The target is the ribosomal-processing cysteine protease Prp from an unclassified Dehalobacter, and the sequence used may be one domain of it. Its binding site lies mostly along beta strands, with a few loop residues. The binder is a 126-residue nanobody (VHH), numbered sequentially along the chain, not by an antibody scheme.

Target sequence: MIKVSVSNNGFSVHGHANFKPYGEDIVCSAVSAITQSIANGLYKFCDASYASHEGLLAVYVSNPDDCCKALLFSLRYGLQQIQKEFPEYLSLTEVWDCA

Starting nanobody: QVQLVESGGGLVQAGGSLRLSCAASGNISSLNVTGWYRQTPGSQRELVATIIRGNPIFAGNTNYVDSVKGRFTISGDNAKNTVYLQMSSLKPEDTAVYYCNLVEFSRIPGYNPNYWGQGTQVTVSS

Structure prediction before any mutation:
């Protein structure tokens, strides 16, 4: 199961890289594509930092403006659709109102 | 220079408990991911548990490999710059060298400073 946390200040993904080598896990591919695309956007347009190591991606955005929040909202929305279709493969936690 | 020192390993009977400690020293960012990995001879190193630290949003966010869920707990002590792995209901299959790993957040693409401890042996007898 892939675990993702999303908030106004960033996101984290666990288990992502461990499923990628097989190419048979469509959920892993979909999550990888959307999280990497959003991470690149956050890197380009926001004050972002990230940690990436064996089975982990975490991105933190300092003082997000509306552009950064829109990117993270789009990530949340896309992941909600994947979770709805494949609830046994993706766990999504949302932290929008508190630290 | 950052150093990670593991402690708390040893020999324990099946069903028993151990608490591993990973003490970090040196100039280390409070914003990091600290984790425990384990390795048996002839196998690749396996992620056991991670905890995100210092992040105002994800602080205390934890993840576990399925084989240890409900038995192991990872936690942090910011005052001591230490991460713990509380292991309970230990099985012979948990026998391995346990390594602490710390990855700092970075703004430089492709560059994440990461550090490993020397490892501590955990042996679970049947």
């Amino acid at each position: 199961m892939i675990k993702v946390s999303v908030s106004n200040n960033g996101f984290s993904v666990h288990g992502h890289a461990n499923f990628k080598p097989y190419g048979e896990d469509i959920v892993c591919s979909a999550v990888s594509a959307i999280t990497q695309s959003i991470a690149n956007g956050l890197y380009k347009f926001c004050d972002a930092s990230y940690a990436s190591h064996e089975g982990l991606l975490a991105v933190y955005v300092s003082n997000p403006d509306d552009c950064c929040k829109a990117l993270l909202f789009s990530l949340r929305y896309g992941l909600q659709q994947i979770q709805k279709e494949f609830p046994e493969y993706l766990s999504l936690t949302e932290v929008w109102d508190c630290a | 220079q950052v150093q990670l020192v593991e402690s708390g390993g040893g020999l324990v009977q099946a069903g028993g408990s151990l608490r591993l400690s990973c003490a970090a020293s040196g100039n280390i960012s409070s914003l990091n991911v600290t984790g425990w990995y384990r390795q048996t001879p002839g196998s690749q190193r396996e992620l056991v548990a991670t905890i995100i630290r210092g992040n105002p949003i994800f602080a205390g966010n934890t993840n576990y490999v399925d084989s240890v869920k409900g038995r192991f707990t990872i936690s942090g002590d910011n005052a001591k710059n230490t991460v713990y792995l509380q292991m309970s209901s230990l099985k012979p299959e948990d026998t391995a060298v346990y390594y602490c790993n710390l990855v700092e957040f970075s703004r430089i693409p492709g560059y994440n400073p990461n550090y490993w401890g020397q490892g501590t042996q955990v042996t679970v007898s049947s």

Every structure and change in binding described here is a computational prediction, not a laboratory observation. Each design is built on and compared with the reference, the best design up to that point, which is initially the starting nanobody.

The first design changes isoleucine 108 to valine in CDR3, where the isoleucine makes a backbone hydrogen bond to target Tyr50. Predicted binding is essentially unchanged, and the substitution is not kept. Val108 only grazes Tyr50, which suggests that this bond is dispensable.

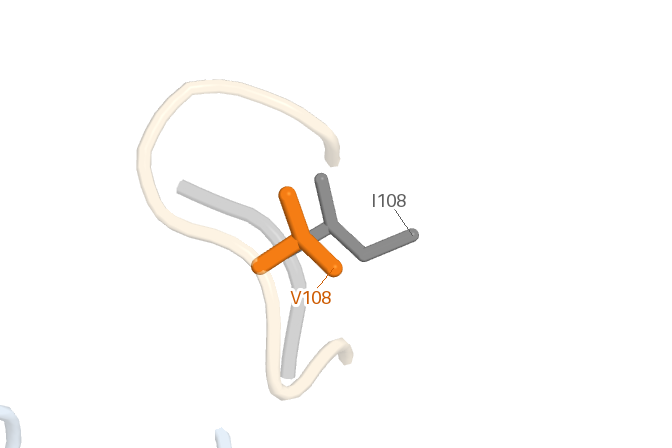
Isoleucine 108 to valine, with no target residue near enough to draw; close-ups show the old side chain in gray, the new one in orange and target residues in blue. Throughout, dashed lines are the polar contacts of just the one model drawn; some don't hold up in repeat predictions, and the text doesn't count them.

Also in CDR3, phenylalanine 105 to leucine replaces a ring that lies against target Ser49, Tyr50, Ala51, Ala58 and Tyr60. The design ranks level with the reference, which stays. Leu105 covers the same patch except for Tyr60, so an aliphatic side chain can apparently serve here. Binder Ile108 and Gly110 lose their backbone hydrogen bonds to Tyr50, while binder Asn101 gains a hydrogen bond to target His53.

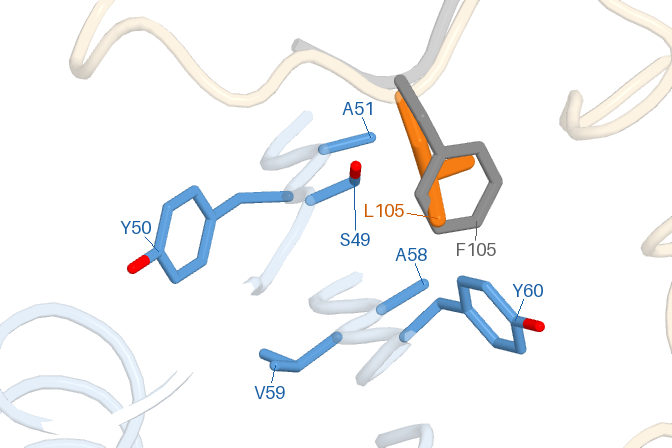
Phenylalanine 105 to leucine, with target Ser49, Tyr50, Ala51, Ala58, Val59 and Tyr60.

In CDR2, proline 56 to glycine replaces a residue that has no consistent contact with the target. There is no predicted gain or loss, and proline stays. Gly56 makes no lasting contact either. Binder Asn55 leaves target Tyr60, and binder Asn101 bonds to target His53. Extra backbone freedom alone seems to offer little.

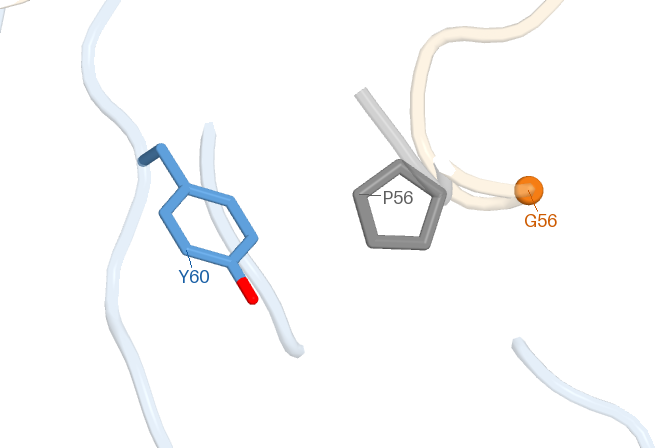
Proline 56 to glycine, with target Tyr60.

Phenylalanine 105 to valine again removes the ring from the patch around target Tyr50 and Ala58. This design ranks far worse and is dropped. The nanobody can no longer be placed reliably, so its new contacts are unknown. Valine is shorter than leucine and branches next to the backbone, and it probably cannot reach across the patch.

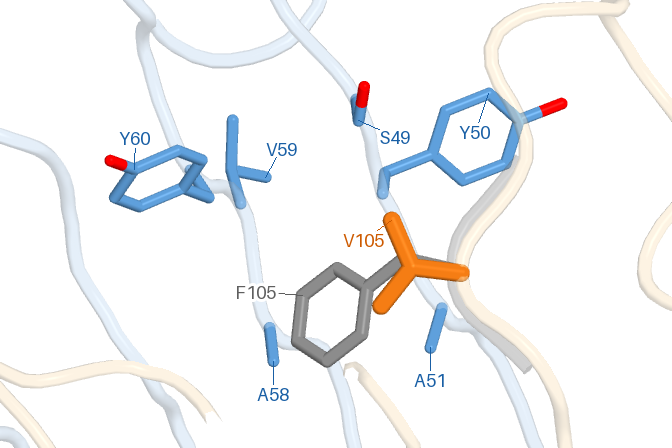
Phenylalanine 105 to valine, with target Ser49, Tyr50, Ala51, Ala58, Val59 and Tyr60.

Phenylalanine 105 to arginine puts a long, charged side chain where the ring meets that same patch. The result is a predicted loss, again without a dependable binding pose, and phenylalanine stays. Arginine has the reach, but its charge is likely a poor match for a surface of alanines and tyrosine rings.

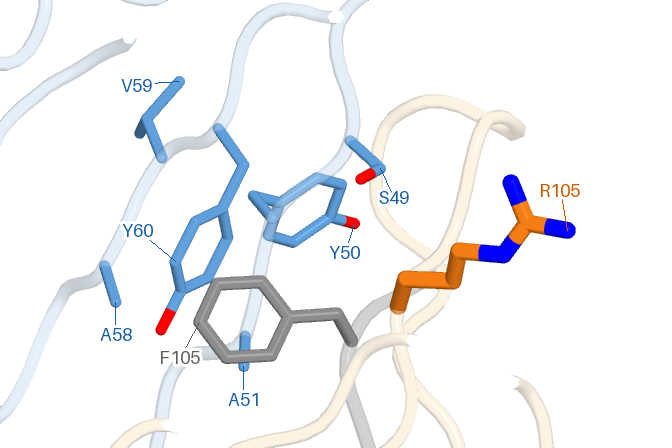
Phenylalanine 105 to arginine, with target Ser49, Tyr50, Ala51, Ala58, Val59 and Tyr60.

Phenylalanine 58 to threonine removes a CDR2 ring that rests on target Gly10 and Phe11. The ranking hardly moves, so the reference is retained. Thr58 only brushes target Ser7 and Val95, and binder Ile57 loses contact with target Asn9. In this pose the ring appears to contribute little.

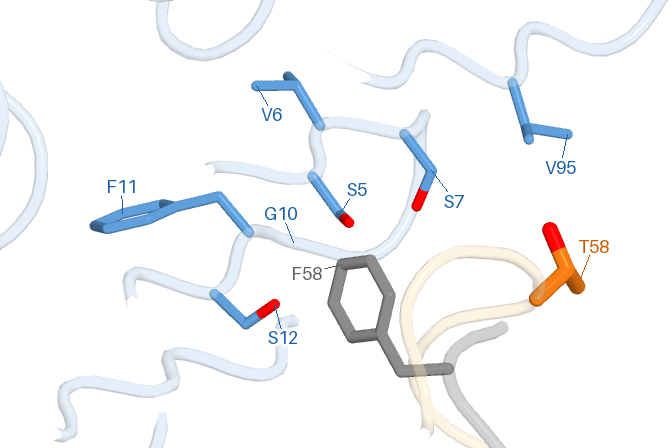
Phenylalanine 58 to threonine, with target residues including Ser7, Gly10, Phe11 and Val95.

The next design pairs phenylalanine 105 to tyrosine with arginine 107 to serine. Phe105 covers the patch around target Tyr50, while Arg107 forms a salt bridge with target Asp47 and leans on Ser49. The pair ranks worse and is discarded. Its pose is too uncertain to give contacts. The added hydroxyl may fit the patch badly, or the missing positive charge may matter, but the effects cannot be separated.

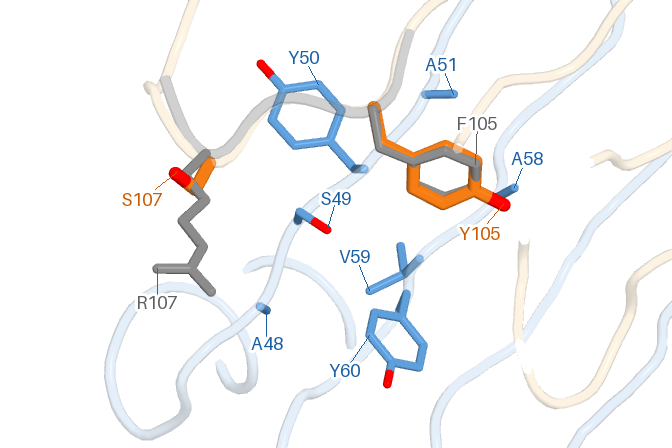
Phenylalanine 105 to tyrosine and arginine 107 to serine, with target residues including Ser49, Tyr50, Ala58 and Tyr60.

Isoleucine 57 to leucine reshapes a CDR2 side chain that sits against target Asn9. Predicted binding holds steady, and isoleucine is retained. Leu57 keeps the Asn9 contact, and binder framework Leu47 picks up target Gly55. The two isomers probably fill this space similarly.

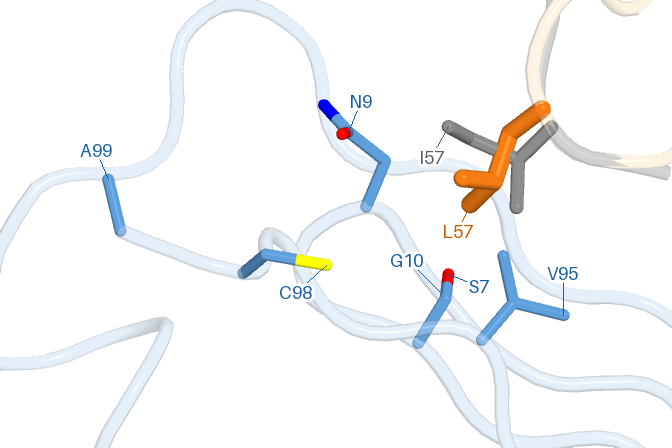
Isoleucine 57 to leucine, with target residues including Ser7, Asn9 and Gly10.

Serine 106 to aspartate adds a negative charge to a CDR3 residue whose backbone hydrogen-bonds to the backbone of target Tyr50. The design ranks alongside the reference and is not adopted. Asp106 makes the same bond, though binder Ile108 loses its own to Tyr50. A bond between main chains plausibly depends little on the side chain.

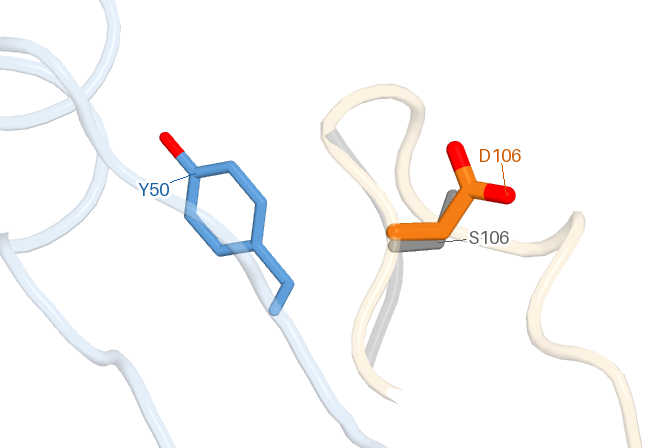
Serine 106 to aspartate, with target Tyr50.

Proline 56 to arginine returns to the CDR2 position that lacks a stable target contact. It brings a large predicted gain, and this design becomes the reference. Arg56 itself only skims target Trp96 and Asp97, but its surroundings shift. Binder Asn55 now hydrogen-bonds to target Tyr60, Ile52 meets target Leu56, and Ile57 reaches target Gly10. Binder Phe58 leaves Gly10 and Phe11 and lies against target Ser12 and Ala58, and binder Lys69 is no longer close to the like charge of target Lys3. Since glycine gave no gain, removing proline is not a sufficient explanation. Attraction to the acidic Asp97 and a reseated CDR2 may both help, although no salt bridge is modelled for Arg56.

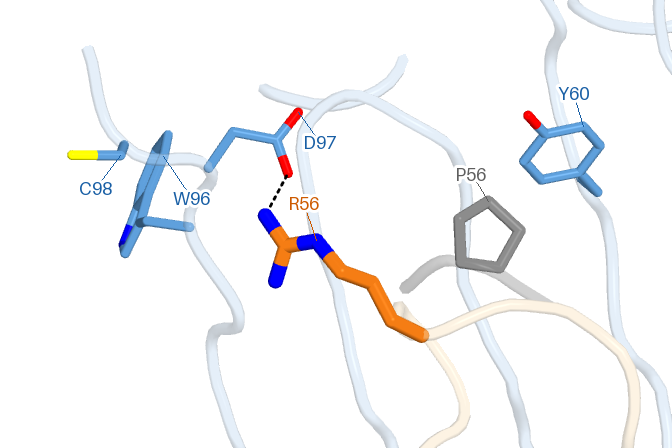
Proline 56 to arginine, with target Tyr60, Trp96, Asp97 and Cys98.

With Arg56 now in place, leucine 31 to tyrosine enlarges a CDR1 residue that touches target Tyr60. The design ranks worse, so leucine stays. Tyr31 still touches Tyr60, and the contacts offer no clear reason for the drop.

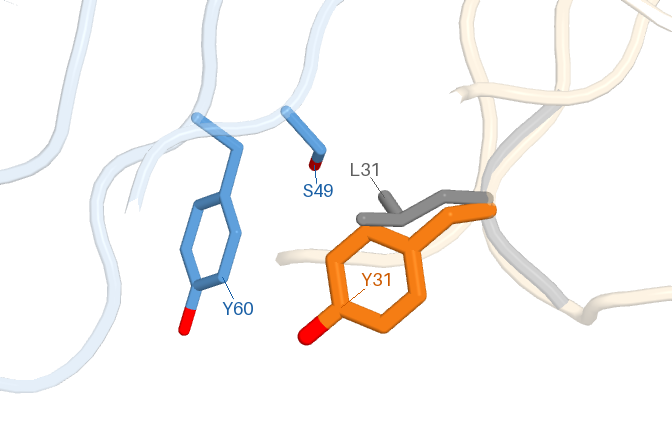
Leucine 31 to tyrosine, with target Ser49 and Tyr60.

Isoleucine 57 to valine shortens a side chain that, in the current reference, contacts target Asn9, Gly10 and Tyr60. A predicted loss follows, and the substitution is rejected. Val57 rests on target Ser7 instead. In the framework, binder Asn63 loses its hydrogen bond to target Lys3 and Tyr37 meets target His53. Leucine was tolerated in the earlier reference, so side-chain length may be what counts here.

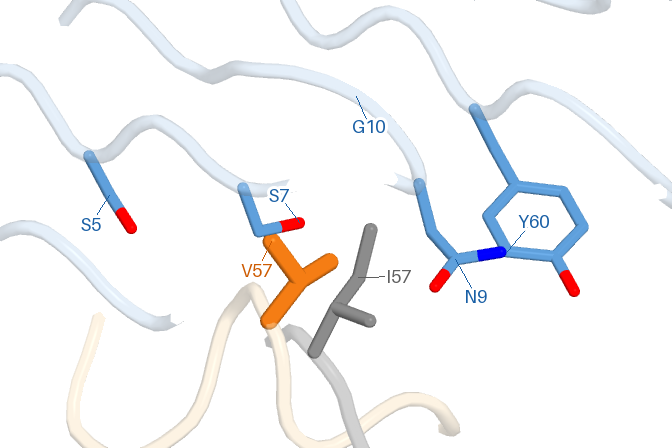
Isoleucine 57 to valine, with target Ser5, Ser7, Asn9, Gly10 and Tyr60.

Arginine 107 to tryptophan replaces the CDR3 residue that pairs with target Asp47 and lies along Ser49. The predicted loss is large, and arginine stays. Trp107 makes only glancing contact with target Ala48 and Ser49. A neutral ring cannot form the salt bridge, which is the likely cause and would also fit the earlier loss with serine here, though tryptophan's bulk may contribute.

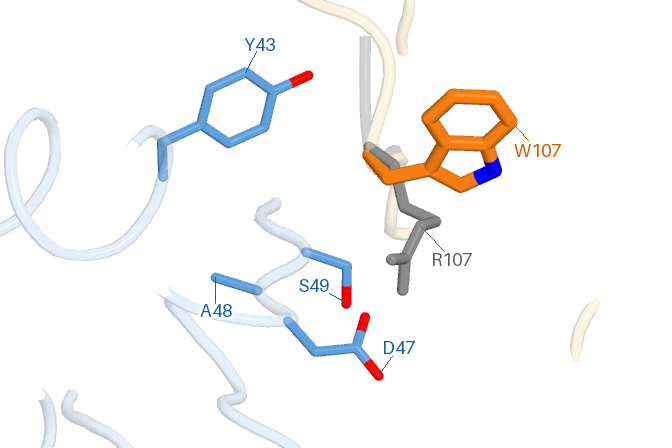
Arginine 107 to tryptophan, with target Tyr43, Asp47, Ala48 and Ser49.

Serine 106 to alanine comes together with proline 109 to serine, both in CDR3. Ser106 makes the main-chain bond to target Tyr50, which Pro109 touches only lightly. The design ranks neither better nor worse, and both substitutions are set aside. Ala106 keeps the bond, as aspartate did, while Ser109 has no lasting contact. Binder Arg107 slips off target Ser49 but keeps its salt bridge, suggesting that its charge pairing matters more than its packing.

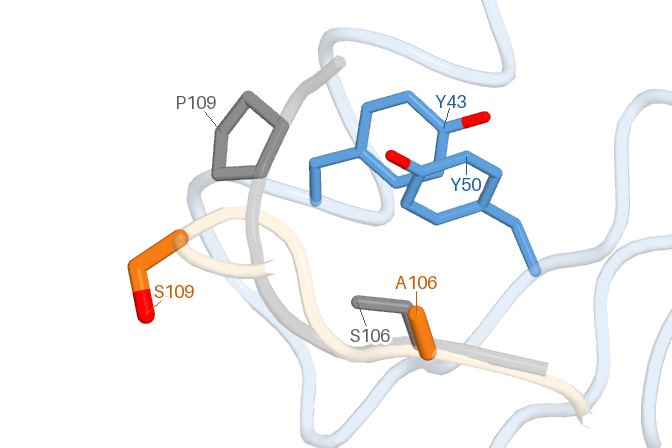
Serine 106 to alanine and proline 109 to serine, with target Tyr43 and Tyr50.

Another design combines leucine 31 to isoleucine in CDR1 with isoleucine 52 to tyrosine in CDR2. The original residues contact target Tyr60 and Leu56, respectively. It ranks worse and is not carried forward. Ile31 loses steady contact with the target, while Tyr52 hydrogen-bonds to target His14 and lies against it and Ala58. Binder Phe58 loses target Ser12 and Ala58, binder Asn61 loses its bond to Ser12, and binder Lys69 again approaches target Lys3. Binder Val103 and Asn112 gain contact with target Ala51. The tyrosine may crowd out its neighbours, but either substitution could be responsible.

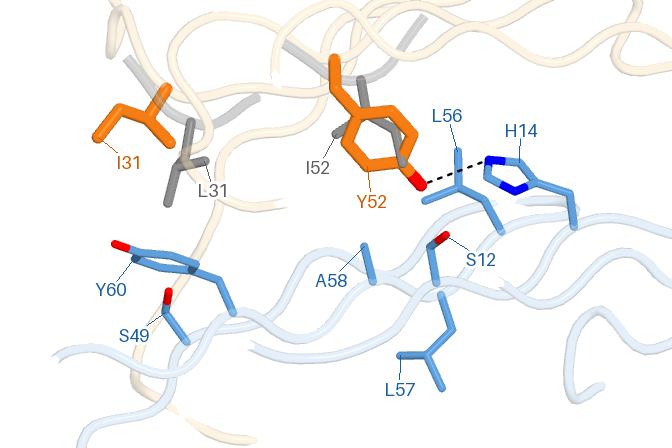
Leucine 31 to isoleucine and isoleucine 52 to tyrosine, with target residues including Ser12, His14, Leu56, Ala58 and Tyr60.

Threonine 50 to serine trims a CDR2 residue that, in this reference, only grazes target His14. Predicted binding is unaffected, and threonine stays. Ser50 makes the same faint contact, so the methyl group seems unimportant.

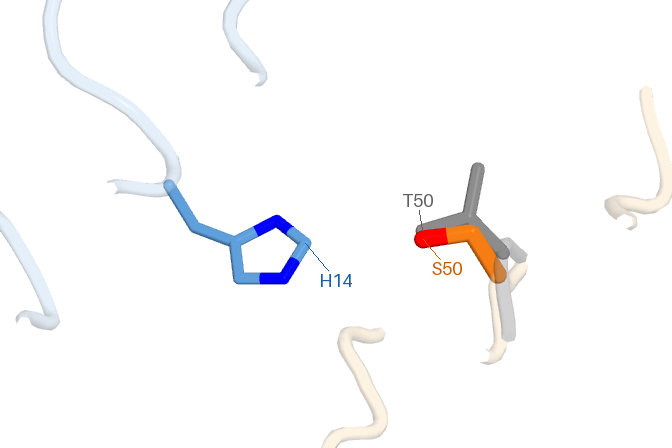
Threonine 50 to serine, with target His14.

Asparagine 55 to leucine is paired with isoleucine 57 to proline in CDR2. Asn55 rests against and hydrogen-bonds to target Tyr60, and Ile57 contacts target Asn9, Gly10 and Tyr60. Together they rank far worse, and neither is kept. Leu55 still touches Tyr60 but cannot make the hydrogen bond, and Pro57 has no stable contact. Binder Ile52 also loses target Leu56, and Phe58 loses target Ser12 and Ala58. The whole loop appears to be unseated, though the cause cannot be assigned to one substitution.

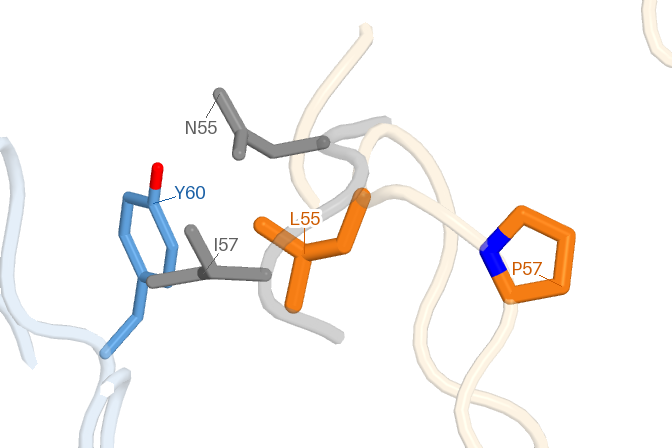
Asparagine 55 to leucine and isoleucine 57 to proline, with target Tyr60 and the old binder laid onto the new pose.

In CDR3, valine 103 to leucine accompanies glutamate 104 to proline. Val103 sits against target His53, and Glu104 just brushes target Tyr50 and Ala51. The pair gives a predicted gain and becomes the reference. Leu103 extends along target Ala51, Ser52 and His53, while Pro104 only skims Tyr50. Binder Phe105 adds target Val59, and Asn112 settles against Tyr50. Binder Tyr37, Ile52 and Thr62 lose their contacts with target Glu54, Leu56 and Lys3, respectively. Leucine may cover the strand better and proline may stiffen the loop, but neither is tested alone.

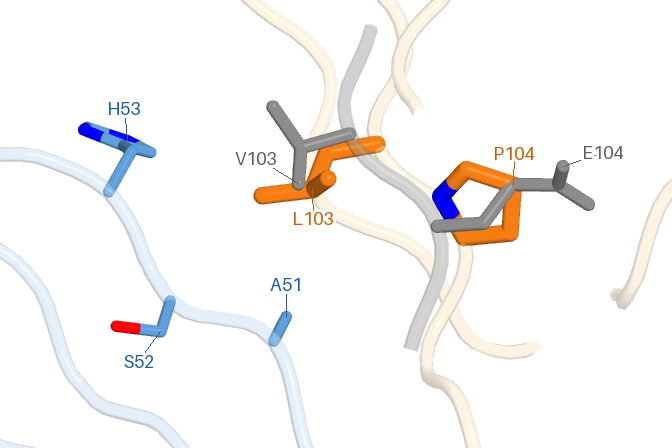
Valine 103 to leucine and glutamate 104 to proline, with target Ala51, Ser52 and His53.

This last design is the best overall, carrying proline 56 to arginine, valine 103 to leucine and glutamate 104 to proline. It ranks far better than the starting nanobody, and its interface is predicted with moderate confidence.

Final nanobody: QVQLVESGGGLVQAGGSLRLSCAASGNISSLNVTGWYRQTPGSQRELVATIIRGNRIFAGNTNYVDSVKGRFTISGDNAKNTVYLQMSSLKPEDTAVYYCNLLPFSRIPGYNPNYWGQGTQVTVSS

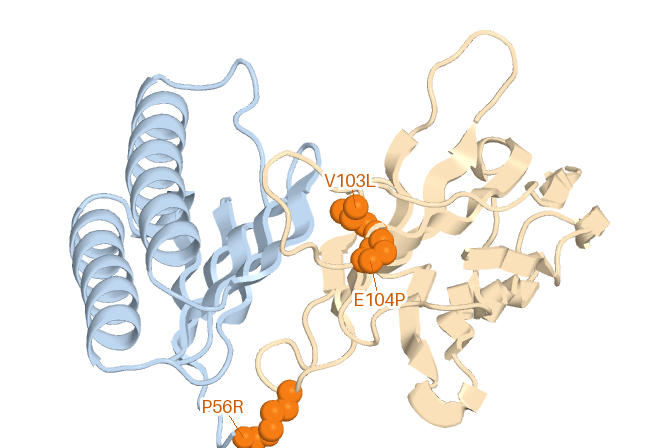
The whole final complex, with the target in pale blue, the binder in pale orange and the side chains that differ from the start as orange spheres.

Against this target, the predictions favor a CDR3 that lies along the strand from Ser49 to His53. Binder position 105 needs a sizeable nonpolar side chain, phenylalanine or leucine, and position 107 does best with arginine facing target Asp47. Leu103 and Pro104 are favored as a pair. Position 106 binds through its backbone and accepts serine, alanine or aspartate, and the substitutions tried at 108 and 109 make little difference.

In CDR2, the predictions favor arginine at 56 near target Asp97 and a side chain of isoleucine's size at 57 by target Asn9 and Gly10. They also support keeping Asn55 and CDR1 Leu31 against target Tyr60. The substitutions to avoid, by prediction, are valine or arginine at 105, tryptophan at 107, valine at 57 and tyrosine at 31, along with the combinations Tyr105 with Ser107, Ile31 with Tyr52, and Leu55 with Pro57.